The target is the PP2A regulatory subunit TAP46 from flowering plants (Mesangiospermae).

Target sequence: MEDMPLPALFEQAQKIHRTATESGDVDQEVVRKGCKALEKCDEMISKLGLFSTNETKEDISTTNLKYLLVPYYLGELTEKVAQEDRIQILKTSQAKLKVKHIQ

Starting minibinder sequence: SLMNQQQIEDQLDEVATIVRKAAKGFIRYLVNREGIDLSNPAQREEAKEKIKAQFAKIYEALVAQYPDQPEFIKQLKVLMAELREEALEMVN

Predicted starting complex, target first:
């Protein structure tokens, strides 16, 4: 992940988002990997000066518009994580109540 | 090499689509990752300031992508102000 170029990392995150949106039953570790990939995209965009004023942008070229979608994908995947976290908290509370009842 | 009006309109439509998605994602990120509580008036105002700052960054990035296109930039500026107000309304 840390050695991946920005375009490859962004494509990985897009694929995770597509799977998570279309499937509805996606491995949470995969969704969390997508969140980490997008956070890394944010770091790389900042380091490259992609959305800051002036300086040469030649290495990151005319396709920069798609990277404006990083907050969109991050928001979508972060929401999926938050929803699953709430579900797991509920299941854990039910399991604790069952154990306490046995004693 | 100047864009004609049809090219400008087509590109502004694409920009509007991308920016609307980015704004929704940014708001979700503020709520889910930064923990901003939109029901709290002070935190709602904080979110609005962050949205304005994010739009300024997006505008600067877009201007950089269209060198020597003054008519496009003129219309882009109007569009971005409208999209910013849409995003601010989402958190009201």
């Amino acid at each position: 992940m840390e050695d991946m170029p920005l375009p490859a990392l962004f494509e990985q995150a897009q694929k995770i988002h597509r799977t998570a949106t279309e499937s509805g039953d996606v491995d949470q570790e995969v969704v969390r990997k997508g969140c980490k990939a997008l956070e890394k995209c944010d770091e790389m965009i900042s380091k490259l000066g992609l959305f800051s004023t002036n300086e040469t942008k030649e290495d990151i070229s005319t396709t920069n518009l798609k990277y404006l979608l990083v907050p969109y994908y991050l928001g979508e995947l972060t929401e999926k994580v938050a929803q699953e976290d709430r579900i797991q908290i509920l299941k854990t509370s039910q399991a604790k109540l069952k154990v306490k009842h046995i004693q | 090499s100047l864009m004609n009006q049809q090219q400008i309109e087509d590109q502004l439509d694409e920009v509007a689509t991308i920016v609307r998605k980015a704004a929704k994602g940014f708001i979700r990120y503020l709520v889910n990752r930064e923990g901003i509580d939109l029901s709290n008036p002070a935190q709602r105002e904080e979110a609005k300031e962050k949205i304005k700052a994010q739009f300024a960054k997006i505008y600067e990035a877009l201007v950089a992508q269209y060198p020597d296109q003054p008519e496009f930039i003129k219309q882009l500026k109007v569009l971005m102000a409208e999209l910013r107000e849409e995003a601010l309304e989402m958190v009201n």

All structures and outcomes described here are computed predictions, and none has been measured in an experiment.

The first candidate carries R33V, which exchanges a long, positively charged side chain in the binder's first helix for a small hydrophobic one. The starting design, which is the incumbent, cannot be placed reliably on the target, so its R33 has no assignable partners. The mutation is predicted to be neutral and is not kept. The candidate's placement is also uncertain, leaving no contacts to interpret.

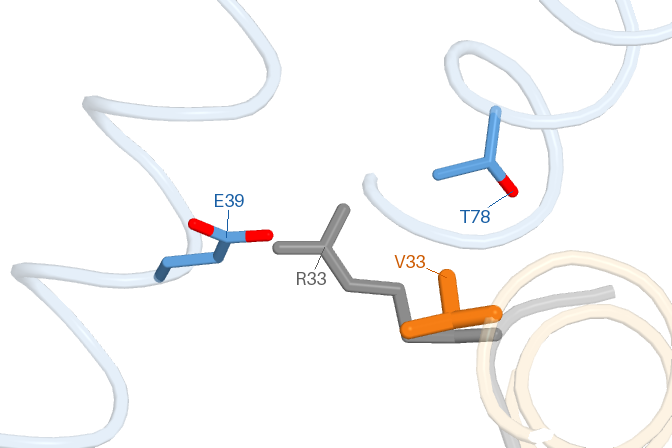
R33V, with the old side chain in gray, the new one in orange, and target residues E39 and T78 in blue. The close-ups each come from a single predicted structure, whose polar contacts are dashed; some don't hold up in repeat predictions, and the text doesn't count them.

E60L replaces a glutamate in the binder's second helix, also without defined partners, with leucine. Computed binding stays about level, and the incumbent stands. The leucine rests against target T53, but this contact appears to add little.

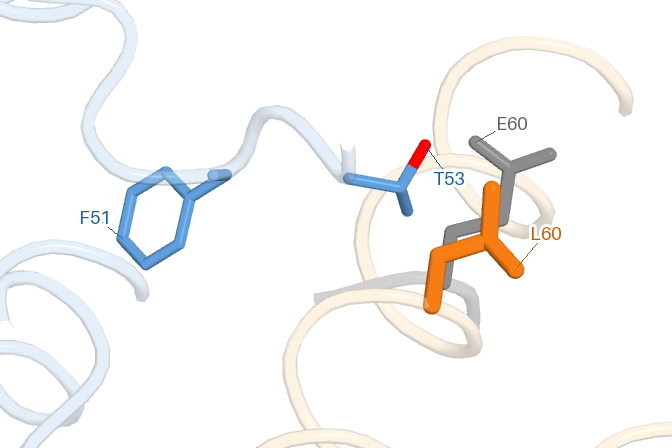
E60L beside target residues F51 and T53.

In the first helix, Y29F removes the hydroxyl from a binder tyrosine whose contacts are unresolved. The result is neither a predicted gain nor a loss, so tyrosine stays. The phenylalanine ring meets target L74, a reasonable hydrophobic pairing that brings no evident advantage.

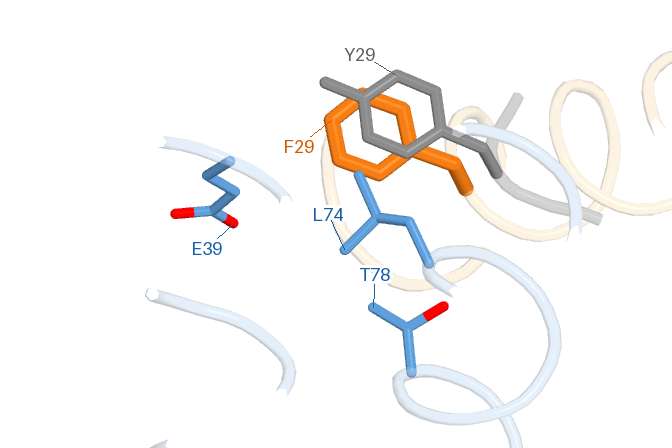
Y29F with target residues E39, L74 and T78.

I18V shortens a first-helix isoleucine, likewise without known partners, by one carbon. The mutation is predicted to leave binding much as it was and is set aside. With valine, the binder still has no well-defined position on the target.

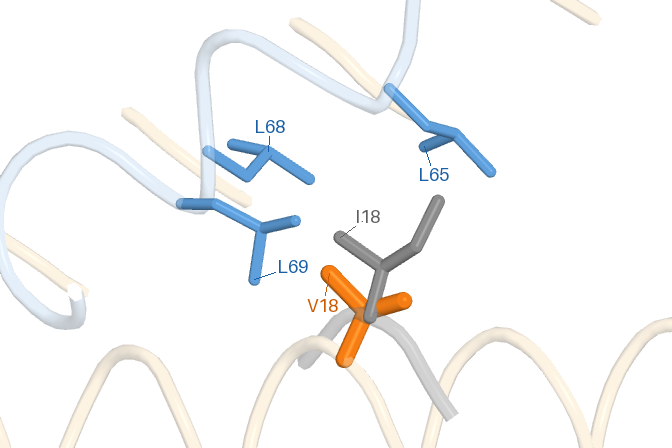
I18V near target residues L65, L68 and L69.

E60F returns to the second-helix glutamate, its contacts still undefined, and substitutes an aromatic ring. This is predicted to be neutral, and glutamate is retained. The candidate cannot be placed with confidence. Together with E60L, it suggests that hydrophobicity here is not enough to improve the starting design.

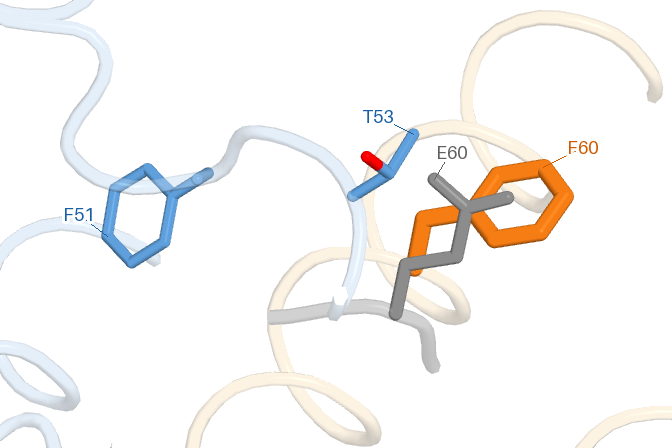
E60F alongside target residues F51 and T53.

G25M adds a long, flexible side chain in the first helix, where the incumbent has a glycine with no established neighbors on the target. Computed binding goes down, and the mutation is dropped. Neither design gives a dependable arrangement of the complex, so contacts cannot explain the decline.

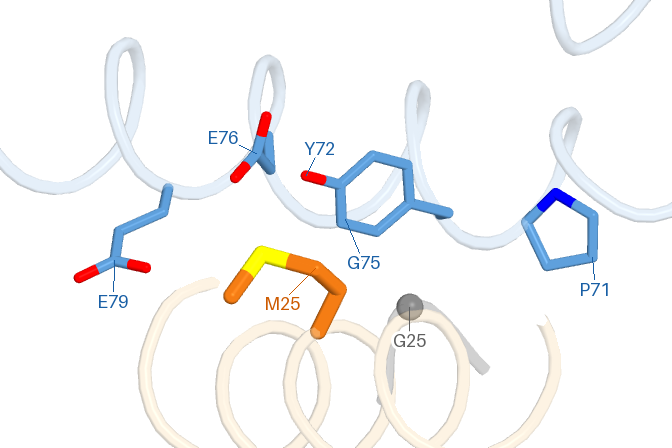
G25M among target residues P71, Y72, G75, E76 and E79.

At the same glycine, G25W introduces the large, rigid ring system of tryptophan. It is predicted to diminish binding, and glycine stays. Again there are no trustworthy contacts, but similar results from differently shaped side chains suggest that bulk itself is unwelcome here.

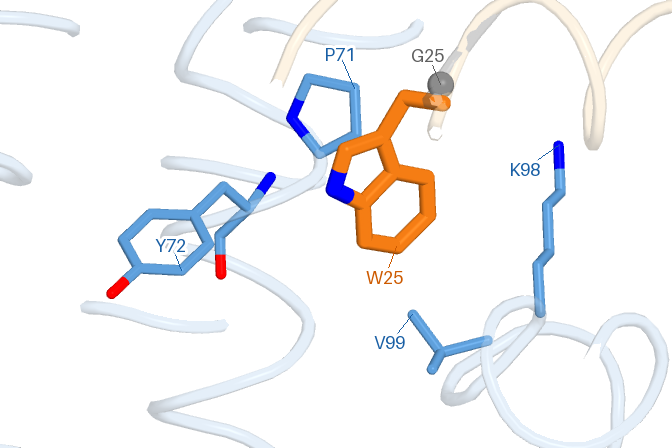
G25W with target residues P71, Y72, K98 and V99, the old binder superimposed on the new pose.

I18L swaps the first-helix isoleucine, whose partners remain unresolved, for its isomer leucine. The mutation is predicted to boost binding, and this candidate becomes the incumbent. The binder now takes a defined position, with its L18 nestled against target L68 and L69. Isoleucine and valine both branch next to the backbone, whereas leucine branches one carbon farther out and suits a helix better. Either property could explain why leucine alone of the three settles onto this hydrophobic patch.

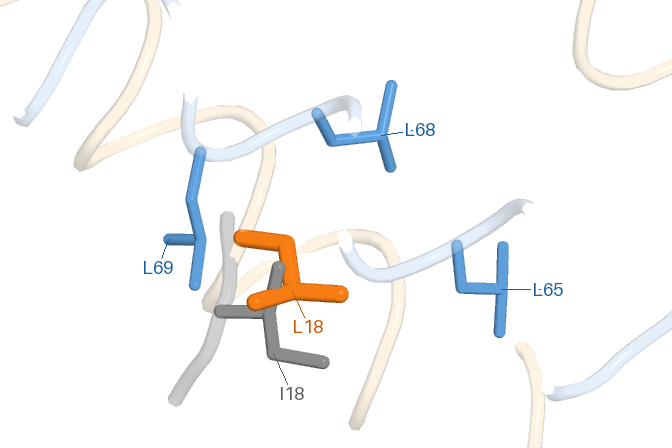
I18L facing target residues L65, L68 and L69.

One helical turn along, K21L replaces a binder lysine that lies against target L69 and Y72. The predicted gain is large, and the mutation joins I18L in the incumbent. The leucine touches only Y72 on the target, but contacts shift elsewhere: binder R28 forms a salt bridge with target E79, binder Y29 meets target T78, and binder N32 loses its hydrogen bond to target E79. Leucine probably covers the tyrosine ring without bringing a charge to a nonpolar surface, and the adjustments farther along the helix may contribute too.

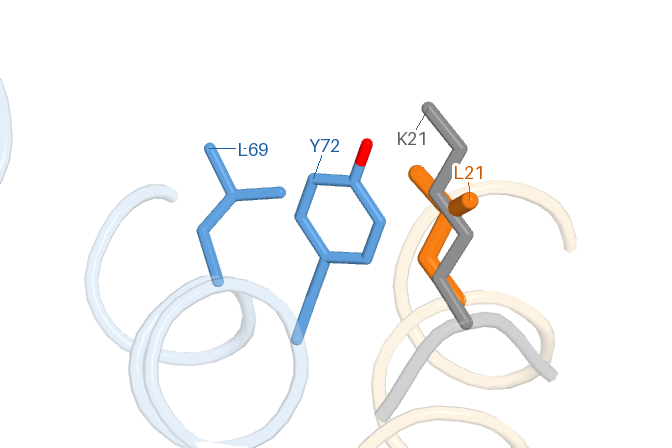
K21L next to target residues L69 and Y72.

G25L puts leucine in place of the first-helix glycine, which in the incumbent just grazes target P71, Y72 and G75. Computed binding goes down sharply, and the candidate is discarded. The binder no longer has a reliable position on the target. Glycine likely lets the binder and target helices approach closely, so that a large side chain wedges them apart. This would also account for the methionine and tryptophan results.

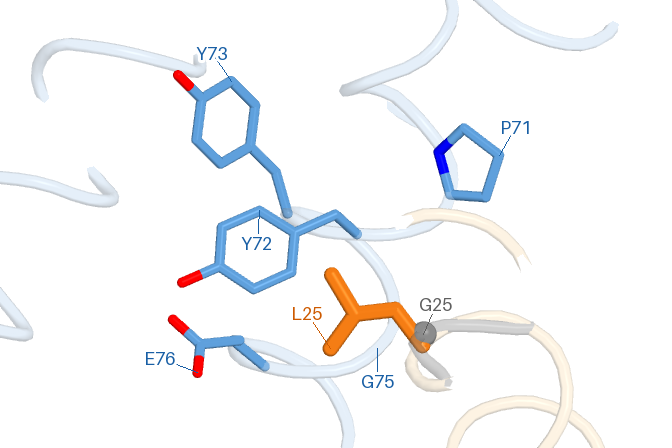
G25L overlaid on the earlier design's pose, with target residues P71, Y72, Y73, G75 and E76.

In the second helix, A61F enlarges a binder alanine that contacts target F51. The mutation is predicted to be beneficial and is carried forward with I18L and K21L. In place of the old contact, the ring reaches target I45, N64 and L68, while binder N32 loses touch with target T78. Phenylalanine seems to fill space that a methyl group cannot, extending the hydrophobic cluster around target L68, which binder L18 already engages.

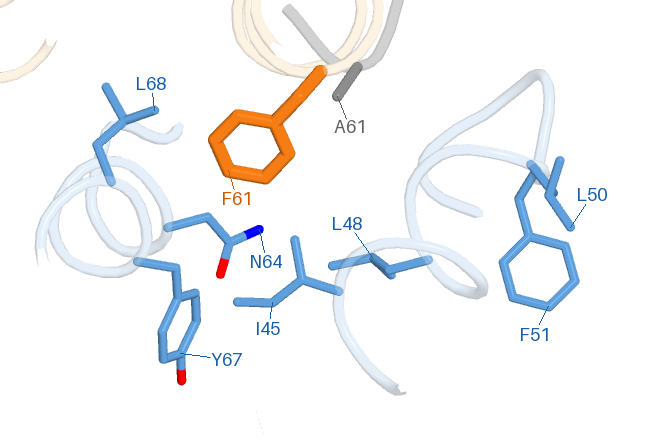
A61F amid target residues including I45, F51, N64, Y67 and L68.

Next door, E60R reverses the charge of a binder glutamate that makes no lasting contact with the target in the incumbent. Predicted binding is essentially unchanged, and the mutation is not adopted. Arginine only brushes target G49. With aliphatic, aromatic and basic replacements all making little difference, this position probably lies at the margin of the interface.

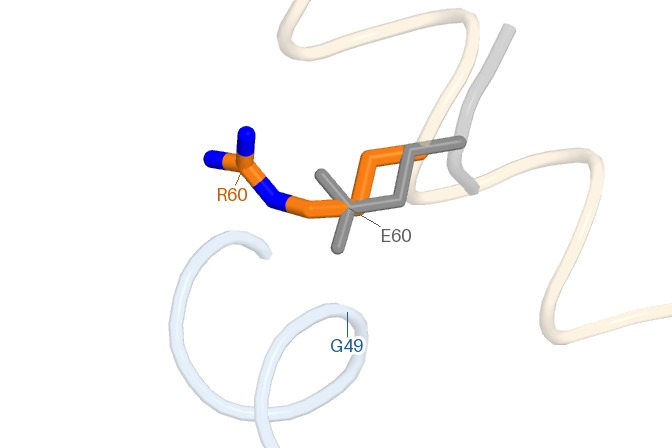
E60R and target residue G49.

Y66L alters a binder loop tyrosine that lightly touches target T62 and L65. Computed binding holds steady, so the incumbent remains. The leucine sits against target L65, and binder Q65 gains packing against target N64. These closer contacts may simply make up for the missing ring, or may matter little.

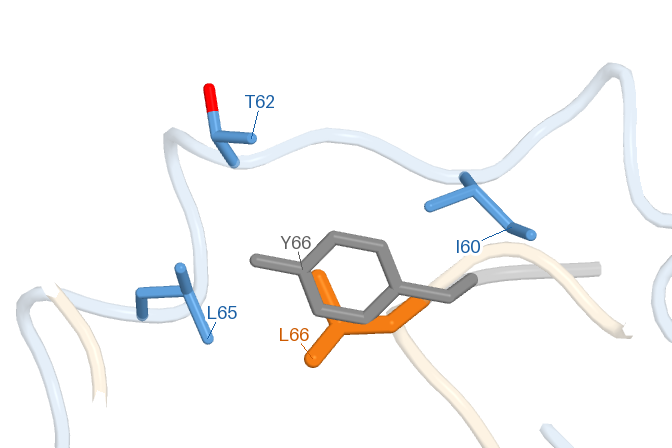
Y66L close to target residues I60, T62 and L65.

F26D turns a first-helix phenylalanine, in glancing contact with target P71, into a small, negatively charged aspartate. The change is predicted to be neutral and is not retained. Aspartate skims the same proline. Tolerance of such different chemistry suggests that the interface depends little on this side chain.

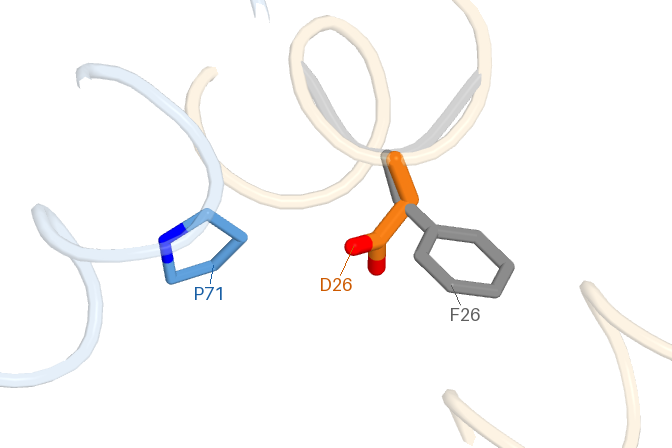
F26D beside target residue P71.

Q65L removes a second-helix glutamine that hydrogen-bonds to target N64 and installs leucine. There is no clear predicted gain or loss, and glutamine stays. The new leucine leans on target N64 and L65, while binder E14 meets target L65 and binder D68 forms a salt bridge with target K57. The added contacts may roughly offset the lost hydrogen bond.

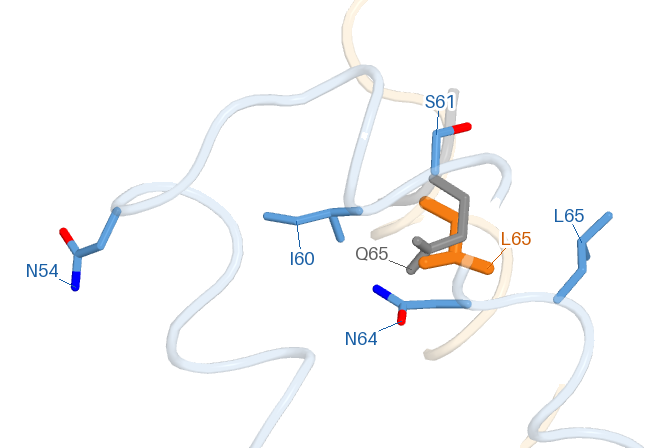
Q65L with target residues N54, I60, S61, N64 and L65.

L21F substitutes an aromatic ring for the first-helix leucine that rests on target Y72. It is predicted to be deleterious, so leucine is kept. Phenylalanine contacts the same tyrosine, and the identity of the partner therefore does not explain the difference. Since leucine outranks both lysine and phenylalanine, the site plausibly prefers a nonpolar side chain of moderate size to a charged chain or a broad, rigid ring.

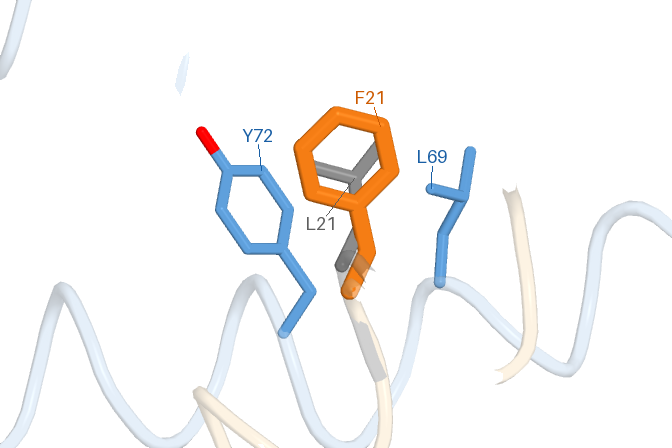
L21F near target residues L69 and Y72.

Y66F takes the hydroxyl off the binder loop tyrosine that grazes target T62 and L65. Computed binding hardly moves, and the incumbent is unchanged. The ring now lies against target I60, T62 and L65. As with leucine at this position, fuller contact brings no predicted benefit, suggesting that this loop residue has a minor role.

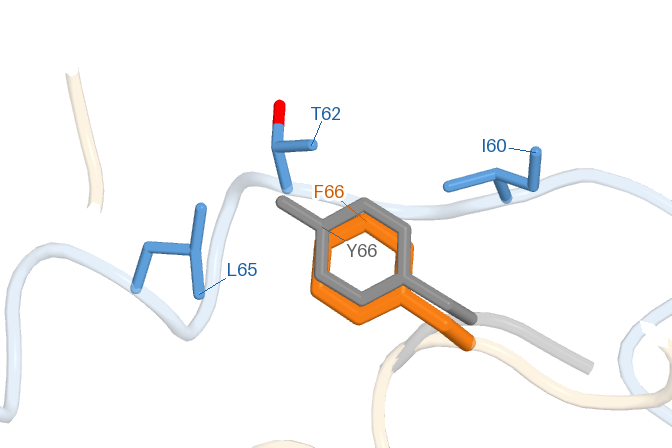
Y66F alongside target residues I60, T62 and L65.

The best design overall combines I18L, K21L and A61F. It is predicted to bind far better than the starting design, and its interface is modelled with confidence.

Final sequence: SLMNQQQIEDQLDEVATLVRLAAKGFIRYLVNREGIDLSNPAQREEAKEKIKAQFAKIYEFLVAQYPDQPEFIKQLKVLMAELREEALEMVN

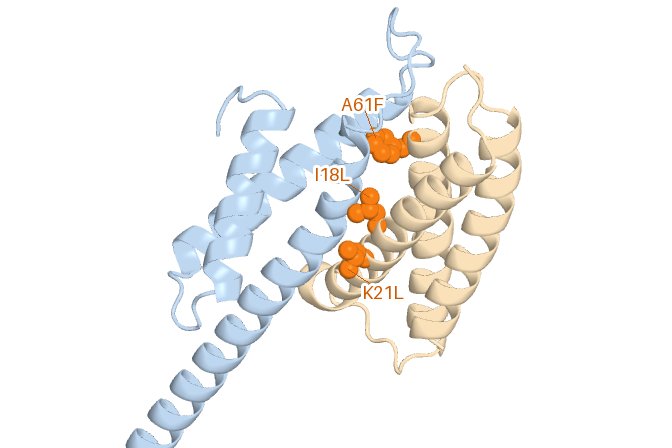
The whole final complex, with the target in pale blue, the binder in pale orange, and the side chains that differ from the start as orange spheres.

Against this target, the predictions favor well-fitted hydrophobic side chains along the target helix that bears L65, L68, L69 and Y72. Binder position 18 does best with leucine, rather than isoleucine or valine, to cover those target leucines. Position 21 favors leucine over lysine or phenylalanine against target Y72. From the second helix, phenylalanine at position 61 reaches target I45, N64 and L68. Binder I58 adds to the cluster at target L68, and binder A22 rests on target P71.

More polar contacts flank this core in the model. Binder R28 lies over target G75 and forms salt bridges with target E76 and E79, while binder R33 pairs with target E39. Binder Y29 meets target L74 and T78, binder N32 meets target E79 and A82, and binder Q65 hydrogen-bonds to target N64. Arginine is a natural match for the acidic residues, although no candidate establishes that these flanking contacts are essential.

Above all, the predictions favor keeping glycine at binder position 25 and avoiding bulk there, since methionine, tryptophan and leucine each bring a predicted loss. The substitutions tried at positions 26, 60, 65 and 66 leave computed binding about the same, even when they add contacts, so the fit of the core appears to matter more than extra contact around it.